The target, a DUF1566 domain-containing protein from Neptunicella marina: MKILKIILGTLVLVSAWATADCQNNIPASINEDQYTQITGGMLRDNTNRLLWMRCAIGQTWNQTSGRCTGDAKPMNWQQALQLAHGYVFNQQTGWRLPNMKELNTIVERQCVRPAINEGLFPDTPADDFWTSTPSMTDPTKSWVVAFFNGSNATKTQTLFPYVRLVKTAD

The starting design, an 83-residue minibinder: NSLEVKTLEGGLKVIVFTFNGIRGLVYVFPDFFITPPDDDDFDDDQTIPLEEAEKVLRKYIKKGYIDEEIKNKILEKLKELMQ

Predicted starting complex, target first:
Amino acid sequence: MKILKIILGTLVLVSAWATADCQNNIPASINEDQYTQITGGMLRDNTNRLLWMRCAIGQTWNQTSGRCTGDAKPMNWQQALQLAHGYVFNQQTGWRLPNMKELNTIVERQCVRPAINEGLFPDTPADDFWTSTPSMTDPTKSWVVAFFNGSNATKTQTLFPYVRLVKTAD
Amino acid sequence: NSLEVKTLEGGLKVIVFTFNGIRGLVYVFPDFFITPPDDDDFDDDQTIPLEEAEKVLRKYIKKGYIDEEIKNKILEKLKELMQ
């Protein structure tokens, strides 16, 4: 009984979605030359003047491995916005929840499960991520980007998508 | 033109207003407020403190999204809700 519960917990941890399914006959939508990797798990988008956290909230950047370790933390929209407000990472402030336009810039259209460049954003959950963009038609809903396939949808603000933070690069 | 405050599930306050037949939303937290971003902009004014409110709302007047009367009503409600 106790051994089976430990094994089930371990299997949940091992079920990481580490390898995207990318189609070589579809042009990559991400230009890797646009990005500069910054020590401490940050990625500068030189075209859009954005600085991304490479890991989802809840994960930890490992500089030696170049990976995001641990489990991403799901949270509701209000929690995501309040977490981002005043967030400090790598002695920097100004971190925020990306709006829908910003978050869509990191979708890799060539890939699914997750629809992201895993060289730039390793260990990304293939699931919904919050944007700061509310629905214009239903005040109880906000937009997510589904990194399962790169689609956009509105979700009830009390649901528990994942979070990736961004800031304006200086 | 109209303006009201609604309380959503979890206690989140939203100012709902209409200007020239178009609805606007302002989500109000204790320490900041959020306006929906413009579809055409990378908008980094996501969480706006009360002391920046008039500056941000005047940008909306310049864009034609609100007028002085709606701006003053929004400011009045922000001061009430963020105190």

The site on the target includes a helical patch around Trp77, Gln78, Leu81 and Gln82, the adjoining His85, and loops spanning Trp95 to Asn99 and Ser132 to Thr140. The binder lays its strands across the helical patch and target Pro134 and Pro139, while a long acidic loop reaches toward target Arg96 and Lys101. All structures here are computed, as is every verdict on whether a change strengthens, weakens or preserves binding; nothing is measured. Each design alters the best binder so far, the incumbent.

When E9R+F42Y+D43N is introduced, the predicted complex is weaker. Binder position 9 loses its packing against target Thr158, whereas Tyr42 keeps the phenylalanine's partners and position 43 remains peripheral. The lost contact may matter, as may removing acidic groups from a binder that faces target Arg96 and Lys101.

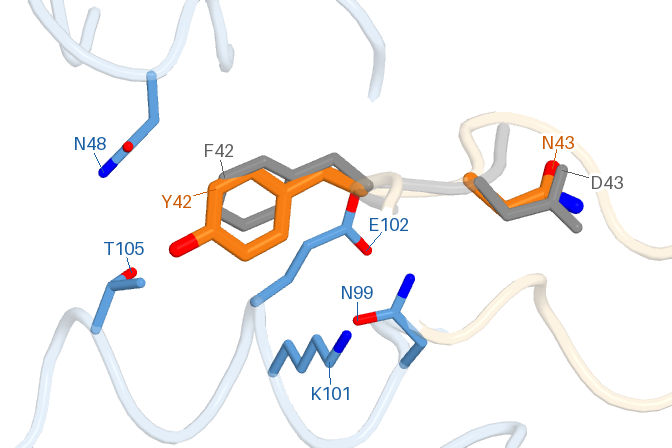
F42Y and D43N near target Asn48, Lys101 and Glu102, with old side chains gray, new ones orange and target residues blue. These views use one predicted model apiece and draw its polar contacts as dashes; some don't hold up in repeat predictions, and the text doesn't count them.

After L12F+Y27R+P36F, the binder is predicted to hold on far more loosely than the incumbent, with no reliable docking to inspect. Binder Leu12 had rested on target Trp77, Pro36 on Pro134 and Met136, and Tyr27 among Trp77, Pro134 and Pro139. Putting charged arginine among those rings is a plausible cause, though it is not tested alone.

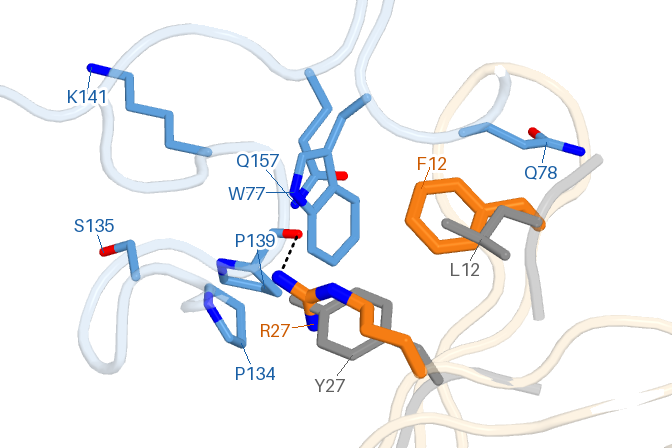
Y27R and L12F near target Trp77, Pro134 and Pro139.

Of the incumbent and D31K+P36F+T47Y, the variant is predicted to bind far better, and it takes over. Binder Thr47 only hydrogen-bonded to target His85; tyrosine lies against Leu81, Ala84, His85 and Arg96 and bonds to the Leu81 backbone. The binder's Phe36 covers target Ser132 and Pro134, its Tyr27 gains a hydrogen bond to Gln157, and its Lys31 stays marginal. The new rings probably bury more surface, and P36F now looks an unlikely sole cause of the previous loss.

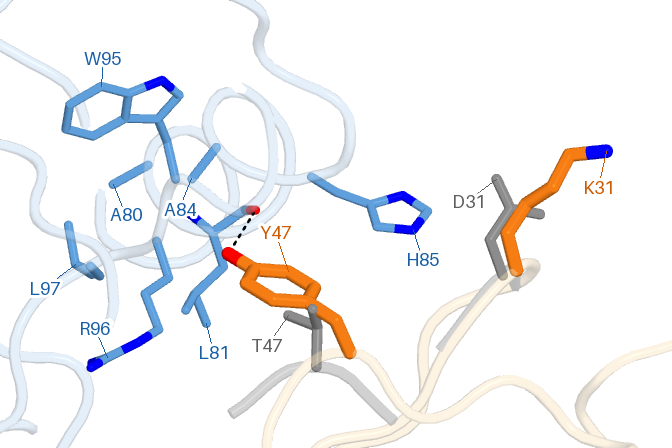
T47Y and D31K near target Leu81, Ala84, His85 and Arg96.

For this binder, E9L+R23T+D44E is predicted to hinder binding severely. Glu44 gains a hydrogen bond to target Ser132, but Leu9 only grazes target Thr158, and Thr23 gives up the arginine's light touch on the target's Met136 loop. These modest shifts do not readily explain so large a drop.

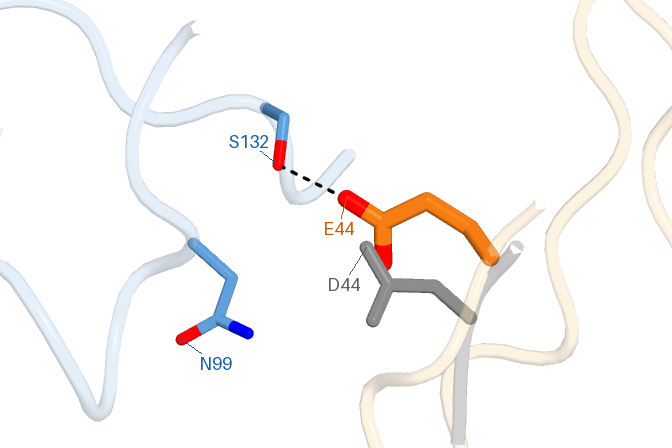
D44E near target Asn99 and Ser132.

With F29E+F32R+F42N in place, the modelled binder falls far short of the incumbent. Its Phe29 had covered target Gln78, Leu81 and Gln82, and its Phe32 lay on Gln82 and His85. Glu29 hydrogen-bonds to the glutamines but leaves the leucine, Arg32 finds no steady partner, and Asn42 scarcely engages. Polar contacts seem a poor exchange for nonpolar cover on this helix.

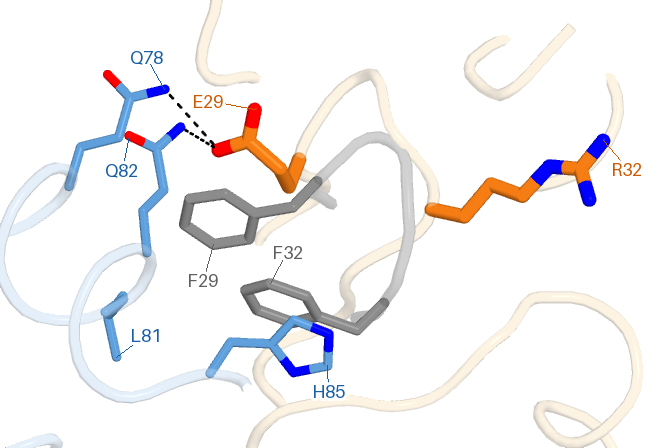
F29E and F32R near target Gln78, Leu81, Gln82 and His85.

Introducing V16Y+G24E+F42D makes the predicted complex much weaker. Binder Tyr16 reaches target Pro139, and positions 24 and 42 make little contact before or after. However, binder Leu25 slips off target Pro134 and Met136, and Tyr27 loses its bond to Gln157. The added bulk at 16 and 24 may disturb how the sheet sits.

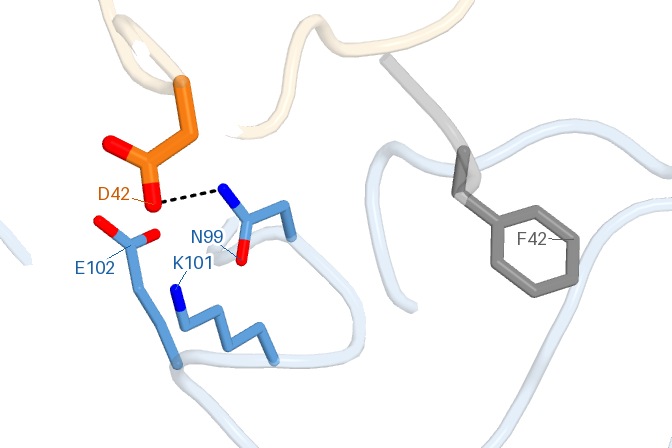
F42D near target Asn99, Lys101 and Glu102, with the old binder laid onto the new pose.

After Y27S, the predicted hold on the target is far looser than the incumbent's. Serine still touches target Trp77, but the packing on Pro134 and Pro139 goes, along with the hydrogen bonds to Gln157 and the Pro139 backbone. This lone change pins the loss on position 27, where tyrosine apparently supplies both a ring to fill the space and a hydroxyl with enough reach.

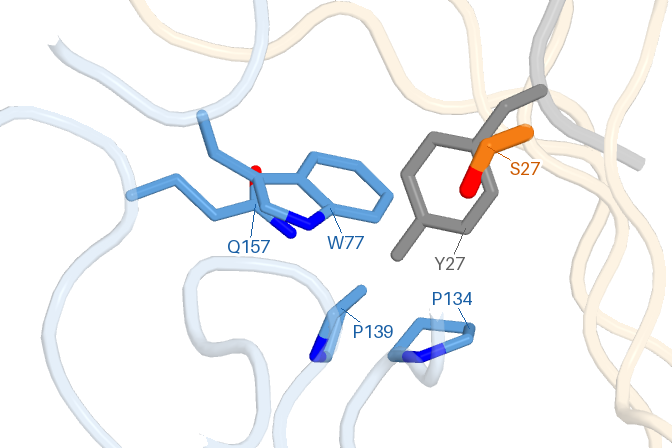
Y27S near target Trp77, Pro134, Pro139 and Gln157.

Between the incumbent and L25V+F32V+Y47E, the prediction favors the incumbent by a wide margin, and the variant cannot be placed with confidence. The valines shorten binder side chains that lay on the target's Pro134 loop and on Gln82 and His85, while glutamate replaces the ring against Leu81 and Ala84. Any of these could be responsible.

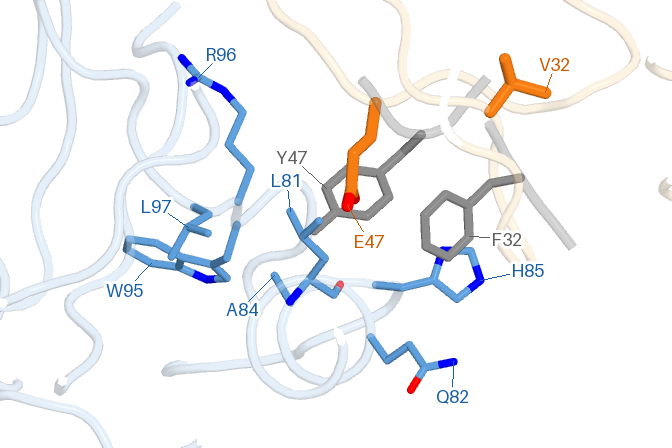
Y47E and F32V near target Leu81, Gln82, Ala84 and His85.

Y27E is predicted to hinder binding greatly, again leaving no trustworthy arrangement of the complex. Glutamate is longer than serine and can accept hydrogen bonds, but it would put a charge among target Trp77, Pro134 and Pro139. Lack of the tyrosine's ring and hydroxyl is common to all the replacements tried here.

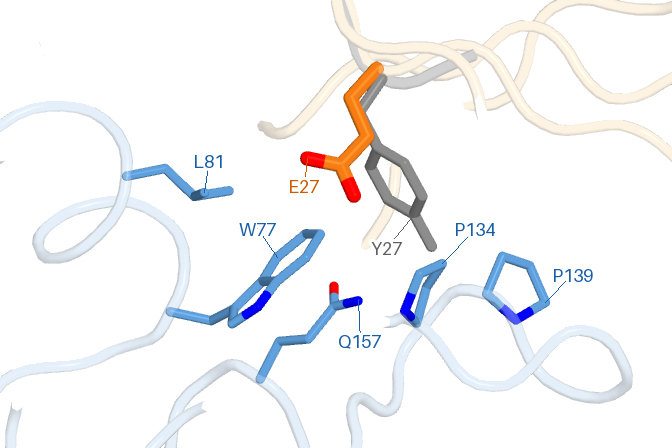
Y27E near target Trp77, Pro134, Pro139 and Gln157, with the variant laid onto the earlier design's pose.

With P37L, the binder is expected to outbind the incumbent, and the change is kept. Binder Pro37 had no steady contact, and leucine merely brushes target Met136. That hardly accounts for the gain; releasing proline's backbone constraint may let the loop settle better.

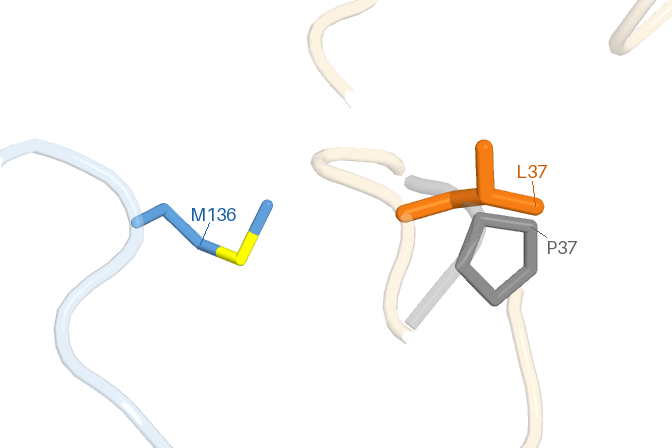
P37L beside target Met136.

When F29L+I34A+Y60Q is introduced, the predicted complex is about as tight, and the incumbent stays. Binder Leu29 retains target Gln78 and Gln82, but both it and Ala34 lose Leu81; position 60, on a helix, makes no steady contact either way. Binder Leu12 picks up target Trp77, perhaps compensating. Position 29 evidently need not be aromatic.

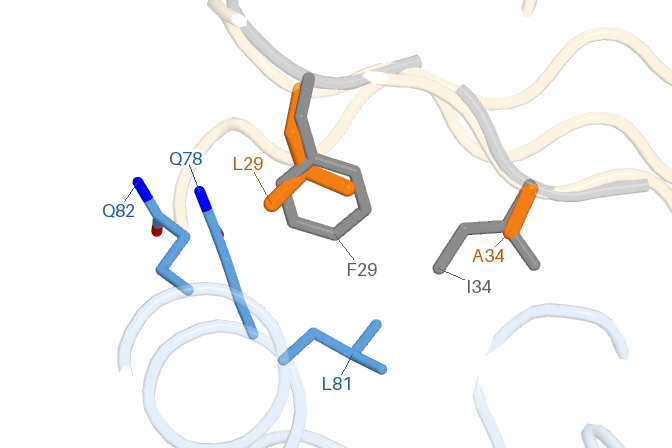
F29L and I34A near target Gln78, Leu81 and Gln82.

After K31F+L37Q+D44N, the binder is predicted to hold on more loosely. Its Phe31 and Phe33 gain packing around target Leu81, but Phe32 loses His85, Ile34 loses Leu81 and Phe36 loses Ser132. Binder Asn44 also drops the aspartate's hydrogen bond to target Asn99, while Gln37 stays marginal. The new ring seems to rearrange contacts more than add to them.

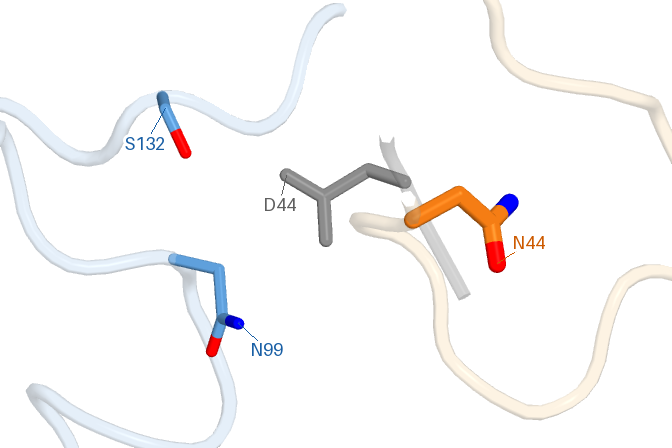
D44N near target Asn99 and Ser132.

Against the incumbent, K6M+D44V+Y47Q is the better predicted binder and replaces it. Binder Met6 packs on target Pro139, which lysine only skimmed, and Val44 trades the bond to Asn99 for packing on Ser132 and Thr133. Binder Gln47 gives up much of the tyrosine's packing but stays on target His85 and hydrogen-bonds to the backbone of Ala84 and Trp95. Its amide can donate to backbone carbonyls, which the earlier glutamate normally cannot, though all three changes may contribute.

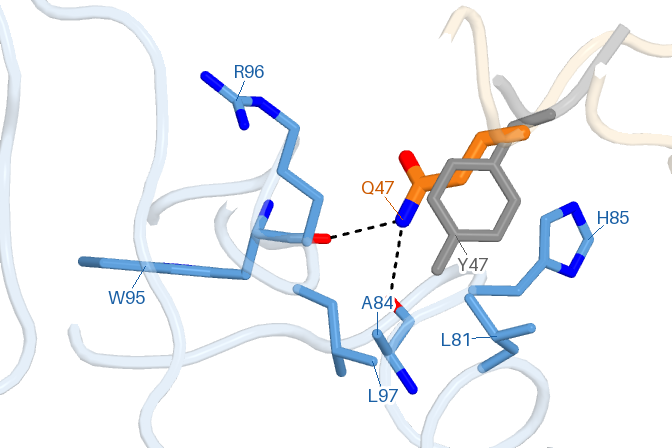
Y47Q near target Ala84, His85 and Trp95.

F42L is predicted to be roughly binding-neutral and is not kept. Binder Phe42, by now lying on target Met100 and Thr133, gives way to a leucine on Lys101, and binder Asp41 and Asp43 make polar contacts with that lysine. The loop appears to have alternative, comparable ways to sit.

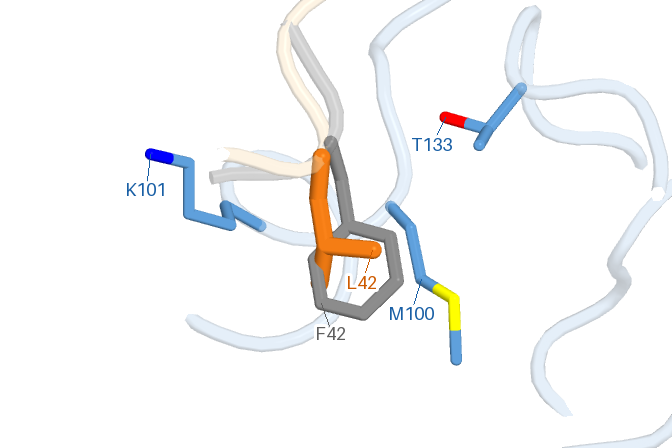
F42L near target Met100, Lys101 and Thr133.

With E9G+F32K+F42A, the modelled binder badly underperforms the incumbent. Gly9 loses target Gln78 and Thr158, Ala42 loses Met100 and Thr133, and Lys32 keeps His85 but leaves Leu81 and Gln82. Binder Gln47 also loses its bonds to the target backbone, so the damage seems spread across the interface.

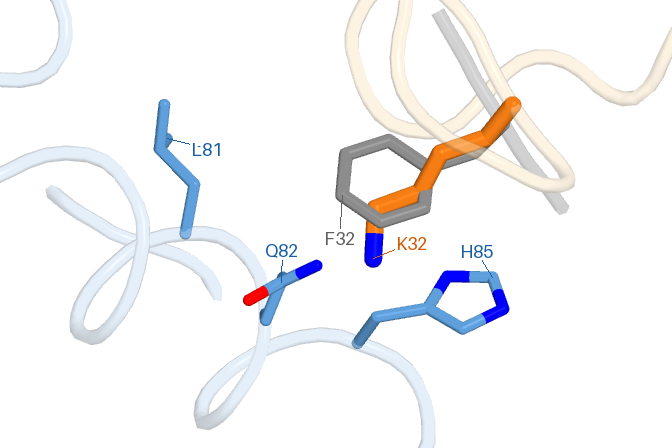
F32K near target Leu81, Gln82 and His85.

Introducing L25I+F32W+F36Y leaves the predicted complex essentially as tight, so the incumbent stands. Binder Trp32 and Tyr36 keep the phenylalanines' partners, suggesting room for other rings at both positions. Binder Ile25 retains target Met136 but not Pro134, and Glu9 leaves Thr158, with no evident net cost.

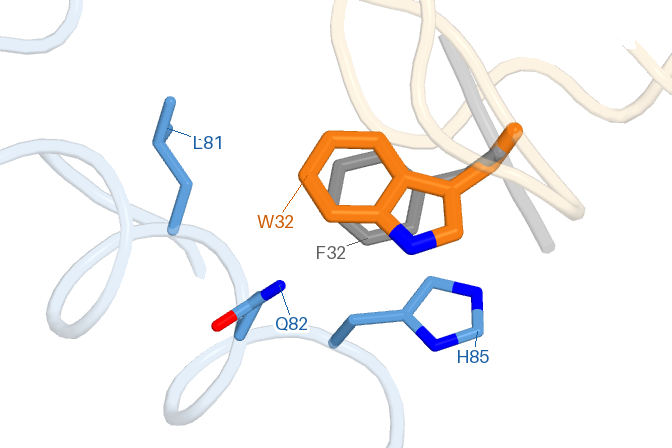
F32W near target Leu81, Gln82 and His85.

The best design carries K6M+D31K+P36F+P37L+D44V+T47Q. It has a confidently modelled interface and is predicted to bind far better than the start.

Its sequence: NSLEVMTLEGGLKVIVFTFNGIRGLVYVFPKFFITFLDDDDFDVDQQIPLEEAEKVLRKYIKKGYIDEEIKNKILEKLKELMQ

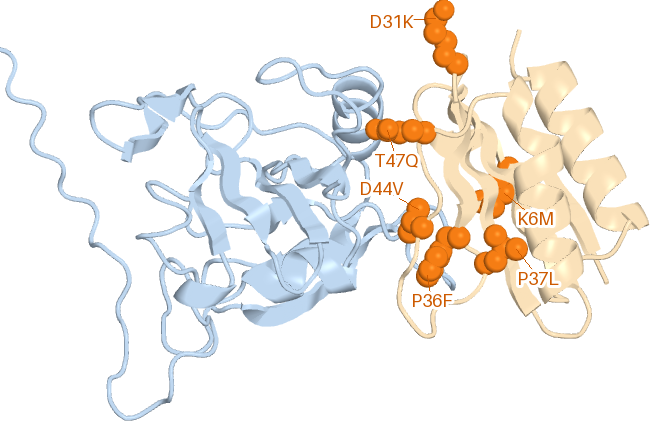
The whole final complex, with the target pale blue, the binder pale orange and side chains that differ from the start as orange spheres.

The predictions favor, most clearly, a binder tyrosine at 27, set among target Trp77, Pro134 and Pro139 with its hydroxyl available for hydrogen bonding. Around it they favor nonpolar cover: phenylalanine or leucine at 29 and an aromatic ring at 32 for the target's helical patch, and leucine or isoleucine at 25, a ring at 36 and methionine at 6 for the loop from Thr133 to Pro139. In the binder's long loop they favor leucine over proline at 37, a sizeable hydrophobic residue at 42, valine at 44, and glutamine or tyrosine at 47 to reach the target backbone near His85.

They argue against shrinking or charging binder position 27 and, less firmly, against charges at 29, 32 or 47, crowding at 16 and 24, and replacing Glu9. Apart from positions 27 and 37 and the tolerance of leucine at 42, these preferences rest on changes made in combination and remain inferences.